# Designing a minibinder for a TonB C-terminal domain-containing protein

The target is a bacterial TonB C-terminal domain-containing protein.

Target sequence: MTRALLSAVVLASAVALAQGAPSKAPSGGKSAPTKPAPAKRDGPDVERLPFTPDSIRQVVQHHQGRIQECYEDHMAEKDRTVQGKLMTTFTIDPNGLVKDARVVKKSSTLKDPSLHDCVQAVLSSMTFPKPPDGADHPIEYPFNLKAIE

Starting binder sequence: MEEVLKNILDSFTEEQKEIMYENLEKMVENRLNPDGGLSGKSIFIIALGQIGLPYPEYLKKFISDEEIEEFLDWLDSDEAKEFIKELIKEYQ

Predicted starting complex, target first:
């Protein structure tokens, strides 16, 4: 009848460690948006731009490097030779802000979900000249992406 | 869809036509940047906003709601590009 009971004390230990919200949330693919993801400040002054196709293209082209980074960061993990198309849509609202930014999977040959998430975030951060009619303007913008070597 | 586009353009004021035709020239000349670029349908939608005509409401005067997407997809086609080149030559 031995009540050698004391050893149980140790069990309350290892608890906290595993908390790591460890690295198990890489579903975004990247650990850090350390890439500078500033709004639009080193681009054209969108408030002074007219609402025209050229201005819309200029704003998107200014951020093209960020889109390219999405491709290189996520495609290099899989296959550096893959190139293809990302069909994107987004809506410019009456304030020149982006809503409903999406990669259209059916019309895109690049299928990596992390790439899509990265591109959608870049698009959502853009700002545009305000539409003069005060309405939403859906935009379709295909990106043709390939490795730059 | 050629007739739809022509009817829409014919409904514009001369000032609106000048702006729209400038954008249509860019649409035709823009073989889409190999690395990306605005679709022809997007150029058209943005240009409507530029001249102050509401999308999609203005288009509903000429085509049904279901046909709007088909018309916009047609604007991206080679057939539309060729037709638009002819319209531009006629407009000057």
């Amino acid at each position: 009848m031995t009540r050698a009971l004391l050893s149980a004390v140790v069990l309350a230990s290892a608890v906290a460690l595993a908390q790591g919200a460890p690295s198990k949330a890489p579903s975004g693919g990247k650990s850090a948006p350390t890439k500078p993801a500033p709004a639009k400040r080193d681009g054209p002054d969108v408030e002074r731009l007219p609402f025209t196709p050229d201005s819309i293209r200029q704003v998107v082209q200014h951020h093209q490097g960020r889109i390219q980074e999405c491709y290189e960061d996520h495609m290099a993990e899989k296959d550096r030779t893959v190139q293809g198309k990302l069909m994107t849509t987004f809506t410019i609202d009456p304030n020149g802000l982006v809503k409903d930014a999406r990669v259209v999977k059916k019309s895109s040959t690049l299928k990596d979900p992390s790439l899509h998430d990265c591109v959608q975030a870049v698009l959502s951060s853009m700002t545009f000249p305000k539409p003069p009619d005060g309405a939403d303007h859906p935009i379709e913008y295909p990106f043709n992406l390939k490795a730059i070597e | 869809m050629e007739e739809v586009l022509k009817n829409i353009l014919d409904s514009f004021t001369e000032e609106q036509k000048e702006i729209m035709y400038e954008n249509l020239e860019k649409m035709v000349e823009n073989r889409l940047n190999p690395d990306g670029g605005l679709s022809g349908k997007s150029i058209f939608i943005i240009a409507l906003g530029q001249i102050g005509l509401p999308y999609p409401e203005y288009l509903k005067k000429f085509i049904s709601d279901e046909e709007i997407e088909e018309f916009l997809d047609w604007l991206d086609s080679d057939e539309a590009k060729e037709f638009i080149k002819e319209l531009i030559k006629e407009y000057q």

All structures and binding effects here are computed, not measured.

## Design 1

Q: What do Asp35→Ser in a binder loop, and Ile45→Trp and Ile46→Phe in helix 3, do to the starting design?

A: Computed binding drops sharply, so the start remains the reference. Originally, Asp35 grazes target Asn144, Ile45 rests on target Pro138, and Ile46 nestles among target Phe51, Thr52, Pro53, Ile56 and Ile139. The variant has no reliable docked position. Aromatic rings may overcrowd this hydrophobic patch, though no substitution is tested alone.

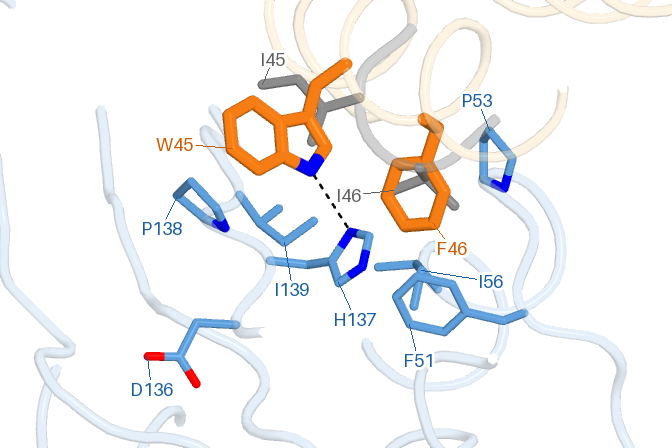
Binder Ile46→Phe and Ile45→Trp near target Phe51, Pro53, Ile56, Pro138 and Ile139, with old side chains gray, new ones orange and target residues blue. Only one of the repeated predictions is pictured each time, with dashes for its possible hydrogen bonds; some don't hold up in repeat predictions, and the text doesn't count them.

## Design 2

Q: How does Gln50→Arg, in binder helix 3, fare?

A: It is predicted to impair binding and is set aside. Both side chains lie against target Thr52, so the added positive charge brings no new partner. The contacts do not explain the decline.

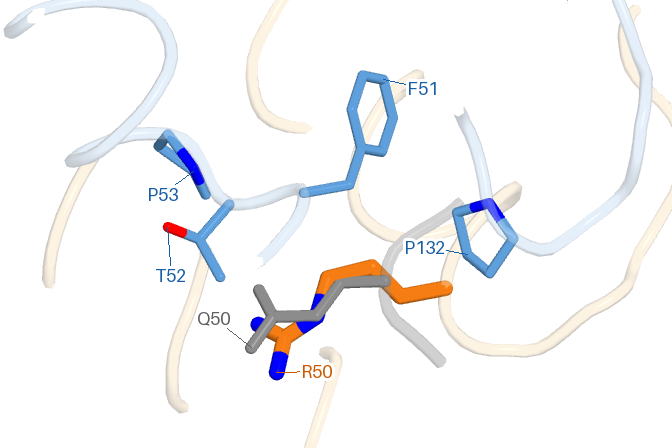
Binder Gln50→Arg with target Phe51, Thr52, Pro53 and Pro132.

## Design 3

Q: What follows from Lys41→Arg in binder helix 3 and Gly52→Lys in the loop after it?

A: The modelled interaction gets stronger, making this the reference. Arg41 preserves the salt bridge to target Glu140. Lys52 reaches target Pro132, where glycine had no steady contact. Elsewhere, binder Leu32 meets target Pro53 and Asp54, and binder Asp35 gains a backbone hydrogen bond to target Asn144, while binder Lys26 loses its packing against Asp54. Lysine's reach may help, but either substitution could be responsible.

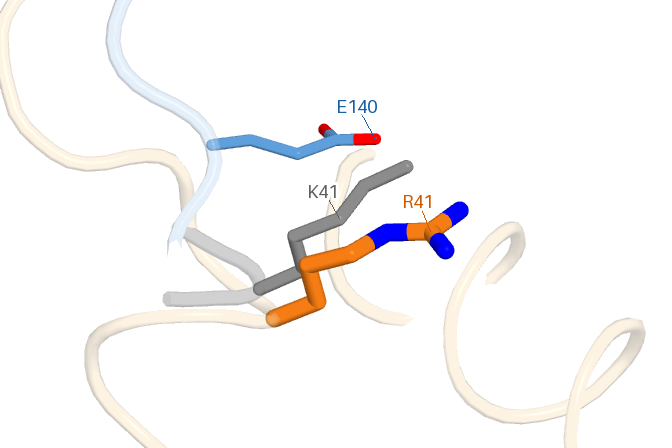
Binder Lys41→Arg with target Glu140.

## Design 4

Q: What is the effect of Gly36→Pro in the binder loop before helix 3?

A: Computed binding is essentially unchanged, and the reference keeps glycine. Gly36 skims target residues Tyr141 through Asn144, whereas proline brushes only Pro142. Binder Asp35 also loses its backbone bond to target Asn144, which suggests that this bond matters little.

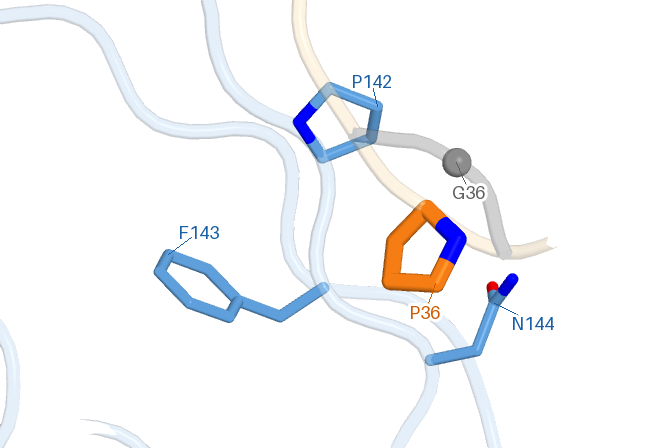
Binder Gly36→Pro with target Pro142, Phe143 and Asn144.

## Design 5

Q: What happens when the binder loop substitutions Asn33→Leu and Leu38→Pro accompany Gln50→Arg?

A: The predicted effect is positive, and all three enter the reference. Leu33 leans on target Arg57, which asparagine only grazed. Pro38 retains target Pro53 and Tyr141 but gives up Ile56, while Arg50 stays against target Thr52.

Binder Ser39 adds a hydrogen bond to target Glu140, binder Lys52 reaches target Asp133, and binder Lys26 again rests against target Asp54. The Leu32 and Asp35 contacts from design 3 disappear. Since Arg50 alone was unfavorable, the loop changes probably supply the gain, perhaps with proline stiffening the backbone beside Ser39.

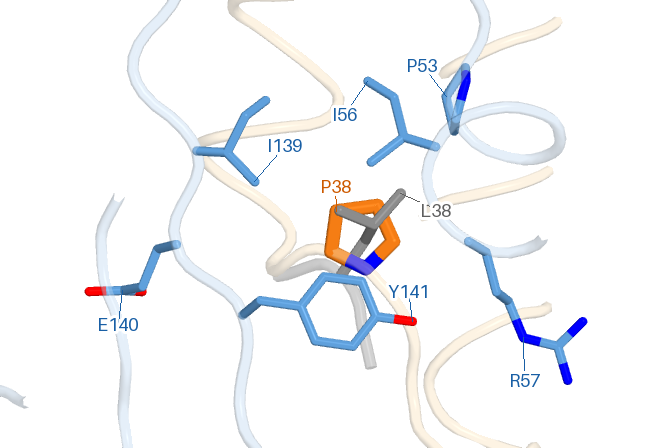
Binder Leu38→Pro with target Pro53, Ile56, Arg57 and Tyr141.

## Design 6

Q: How does the binder respond to Ser39→His and Arg50→Asn?

A: The modelled interaction gets much weaker, and design 5 remains the reference. Loop residue His39 keeps the backbone-to-backbone bond with target Glu140 but loses serine's other hydrogen bonds to it. Asn50 trades contact with target Thr52 for a hydrogen bond to the target Phe51 backbone, and binder Lys52 leaves target Asp133. Losing serine's small hydroxyl group is a plausible, unisolated cause.

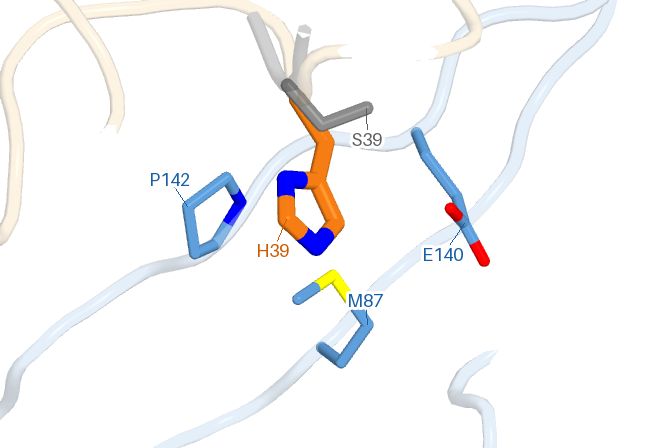
Binder Ser39→His with target Met87, Glu140 and Pro142.

## Design 7

Q: What comes of Asn23→Tyr in binder helix 2, with Ile45→Lys and Arg50→Lys in helix 3?

A: Together they are predicted to impair binding severely, and none is kept. In the reference, these positions touch target Pro53, Pro138 and Thr52, respectively. The variant cannot be placed with confidence. Tyrosine may be too large, or lysine a poor substitute for isoleucine against the nonpolar proline ring.

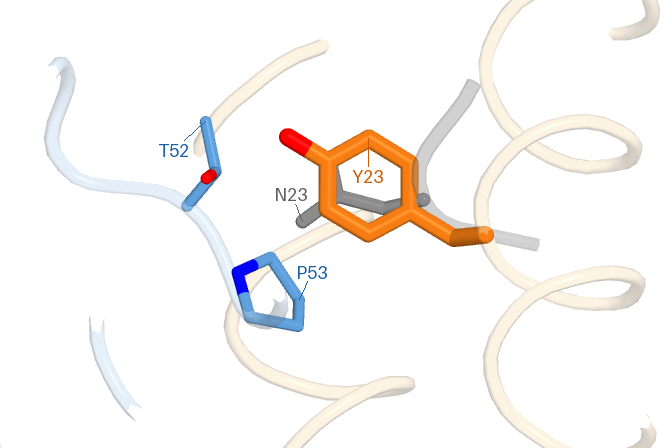
Binder Asn23→Tyr with target Thr52 and Pro53.

## Design 8

Q: How do Arg41→Lys, Gly49→Arg and Arg50→Val, all in binder helix 3, affect the design?

A: Computed binding goes down steeply, leaving the reference unchanged. Gly49 only skirted the target, whereas Arg49 forms a salt bridge with target Asp133 and hydrogen bonds with His137 and the Asp136 backbone. Lys41 still pairs with target Glu140, but Val50 has no steady partner.

Despite some new packing elsewhere, binder Asn23, Ile45 and Ile46 lose target Pro53, Pro138 and Ile56, respectively. A long side chain at position 49 may shift the helix, costing more than its new bonds return.

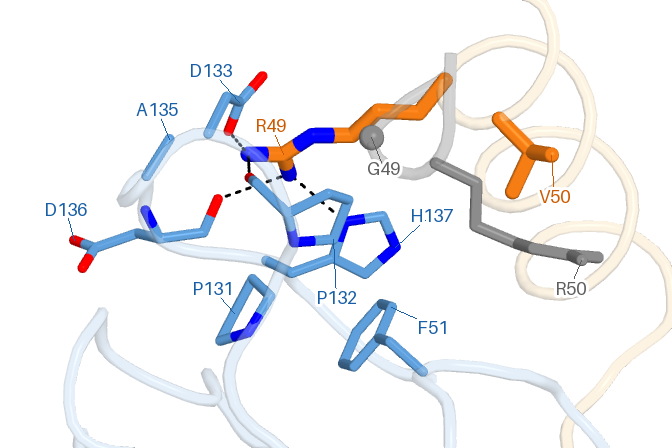
Binder Gly49→Arg and Arg50→Val with target Phe51, Asp133, Asp136 and His137.

## Design 9

Q: What does Asn30→Phe do in binder helix 2?

A: It is predicted to improve binding and becomes the reference. Asparagine had no lasting target contact, but the phenyl ring lies against target Pro53, Asp54 and Arg57. Binder Pro38 also shifts from Pro53 to Arg57. The ring probably helps by covering exposed proline surface and the nonpolar portions of the charged neighbors.

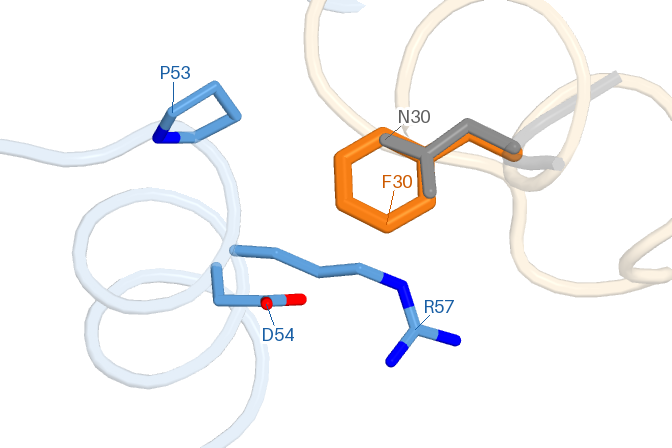
Binder Asn30→Phe with target Pro53, Asp54 and Arg57.

## Design 10

Q: What about Phe30→Trp at the same binder position?

A: The predicted effect is negative, so Phe30 stays. Tryptophan touches the same target residues, but binder Lys26 loses target Pro53 and binder Pro38 loses target Arg57, although binder Tyr55 gains target Pro138. The larger ring seems to disturb neighbors that phenylalanine accommodates.

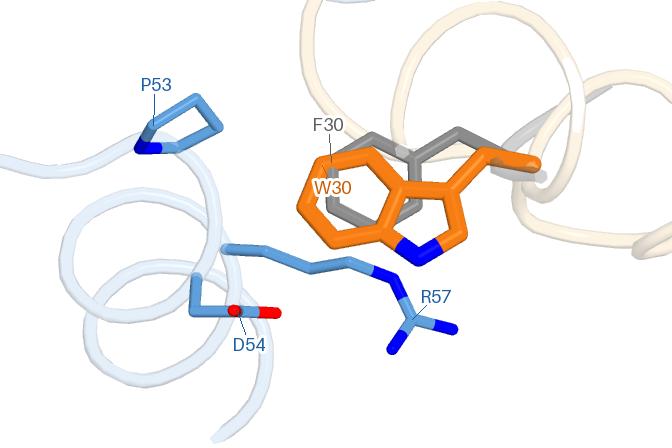
Binder Phe30→Trp with target Pro53, Asp54 and Arg57.

## Design 11

Q: How does the binder fare with Leu33→Phe, Ser39→Val and Ile45→Met?

A: Computed binding falls a long way, and design 9 remains the reference. There, Leu33 only brushes target Arg57, Ser39 hydrogen-bonds to target Glu140, and Ile45 covers target Pro138. No dependable complex emerges for the variant. Valine lacks serine's hydroxyl, echoing design 6, but the other substitutions may contribute.

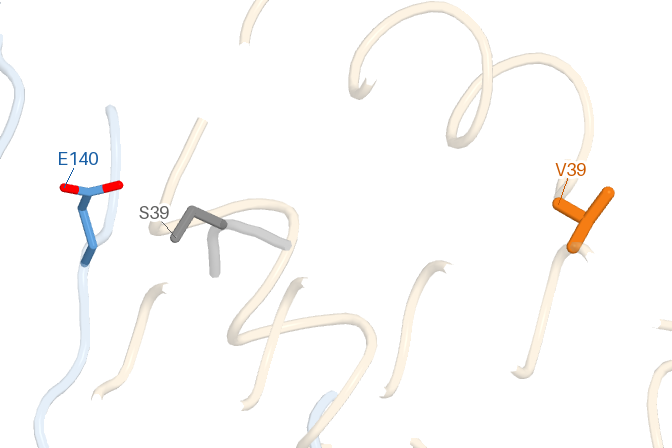
Binder Ser39→Val near target Glu140, overlaid on the earlier design's pose.

## Design 12

Q: What results from Gly49→Tyr and Lys52→Val in the binder?

A: The modelled interaction weakens greatly, and both are discarded. Tyr49 settles against target His137, but the short Val52 loses target Pro132 and Asp133. Binder Pro38 gains target Ile56, while binder Asn23 and Lys26 leave target Pro53 and binder Ile45 leaves target Pro138. The resemblance to design 8 suggests that bulk at position 49 displaces the binder, though losing lysine may also matter.

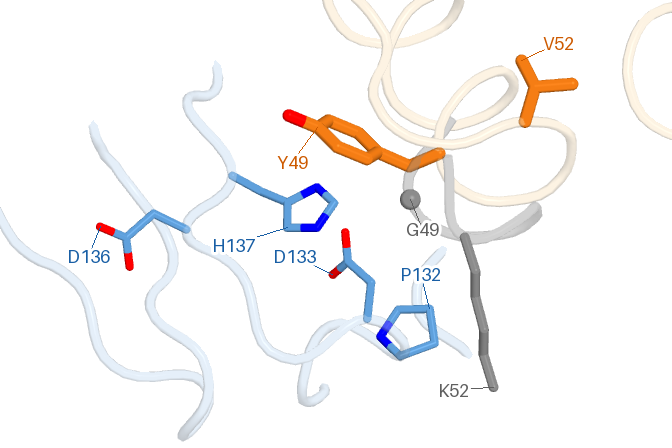
Binder Gly49→Tyr and Lys52→Val with target Pro132, Asp133 and His137.

## Design 13

Q: What do Pro38→Gln, Ser39→Thr and Arg41→Lys do around the start of binder helix 3?

A: The predicted effect is strongly negative, so the reference stands. In it, Pro38 sits against target Arg57 and Tyr141, while Ser39 and Arg41 hold target Glu140. The variant's placement is uncertain. Lysine formed the salt bridge in earlier designs, so likelier causes are glutamine's flexibility and polarity or threonine's extra methyl group.

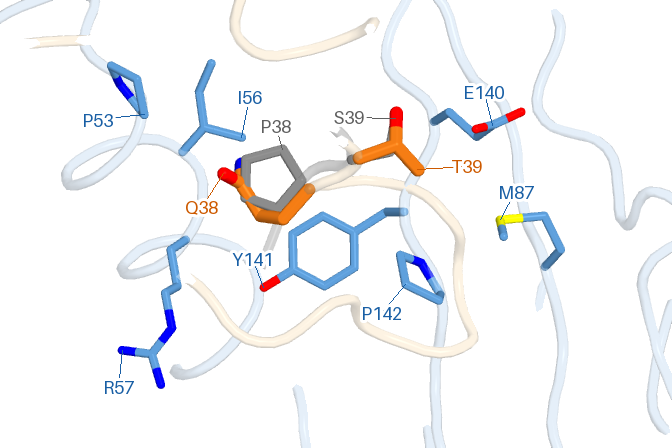
Binder Pro38→Gln and Ser39→Thr near target Arg57, Glu140 and Tyr141, overlaid on the earlier design's pose.

## Design 14

Q: How do the binder loop substitutions Leu33→Val and Lys52→Glu turn out?

A: They are predicted to impair binding greatly and are dropped. The variant finds no convincing position on the target. Leu33 had only a glancing contact with target Arg57, whereas Lys52 lay along target Pro132 and Asp133. Repulsion between glutamate and Asp133 is a reasonable guess, though valine could also alter its loop.

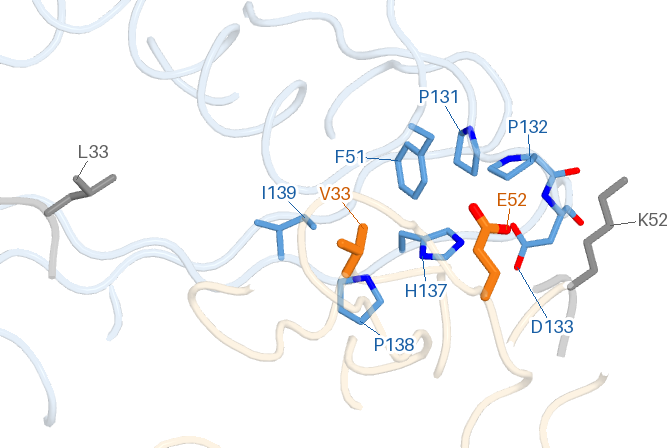
Binder Lys52→Glu and Leu33→Val with target Pro132, Asp133 and His137, overlaid on the earlier design's pose.

## Design 15

Q: What is the effect of Lys26→Glu in binder helix 2?

A: Computed binding goes down, and the reference keeps lysine. Glutamate still touches target Pro53 but replaces the salt bridge to target Asp54 with a hydrogen bond to its backbone. Binder Gly36 loses its backbone bond to target Arg57, while binder Leu33 and Pro38 gain packing against Arg57 and Pro53, respectively. Exchanging a complementary charge for a like one probably explains the decline.

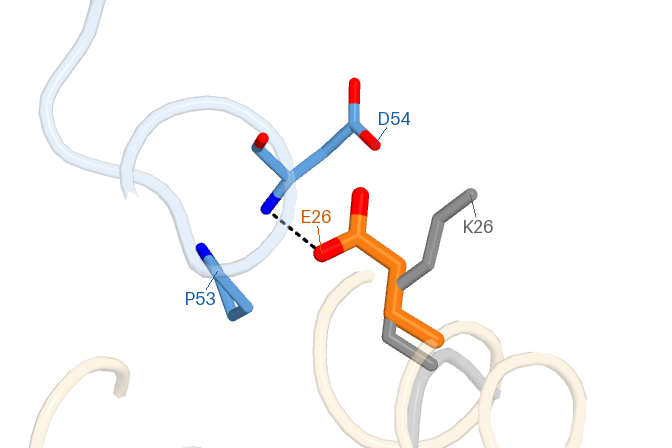
Binder Lys26→Glu with target Pro53 and Asp54.

## What the predictions favor

Design 9 is the best overall, with a confidently modelled interface and much stronger predicted binding than the start. It carries Asn30→Phe, Asn33→Leu, Leu38→Pro, Lys41→Arg, Gln50→Arg and Gly52→Lys.

Final binder sequence: MEEVLKNILDSFTEEQKEIMYENLEKMVEFRLLPDGGPSGRSIFIIALGRIKLPYPEYLKKFISDEEIEEFLDWLDSDEAKEFIKELIKEYQ

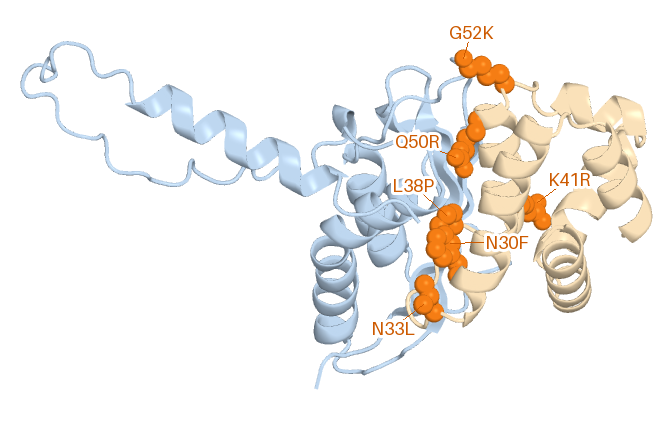
The final complex, with the target pale blue, the binder pale orange and side chains that differ from the start as orange spheres.

The predictions favor hydrophobic cover around target Pro53 and Pro138, supplied by binder Ile43, Ile45, Ile46 and Phe30. At position 30, phenylalanine outperforms both asparagine and tryptophan. Binder Ser39 and Ser42 offer small polar side chains that hydrogen-bond with the target strand at Glu140, and Pro38 sits beside target Arg57 and Tyr141.

Positive binder residues suit the target's acidic sites: Lys26 at Asp54, Arg41 at Glu140 and Lys52 near Asp133. Arg50 is retained but shows no benefit of its own.

The predictions argue against glutamate at binder position 26. More tentatively, because these substitutions came in groups, they discourage replacing Ser39, Ile45 or Ile46, enlarging Gly49, and making position 52 acidic or short and nonpolar.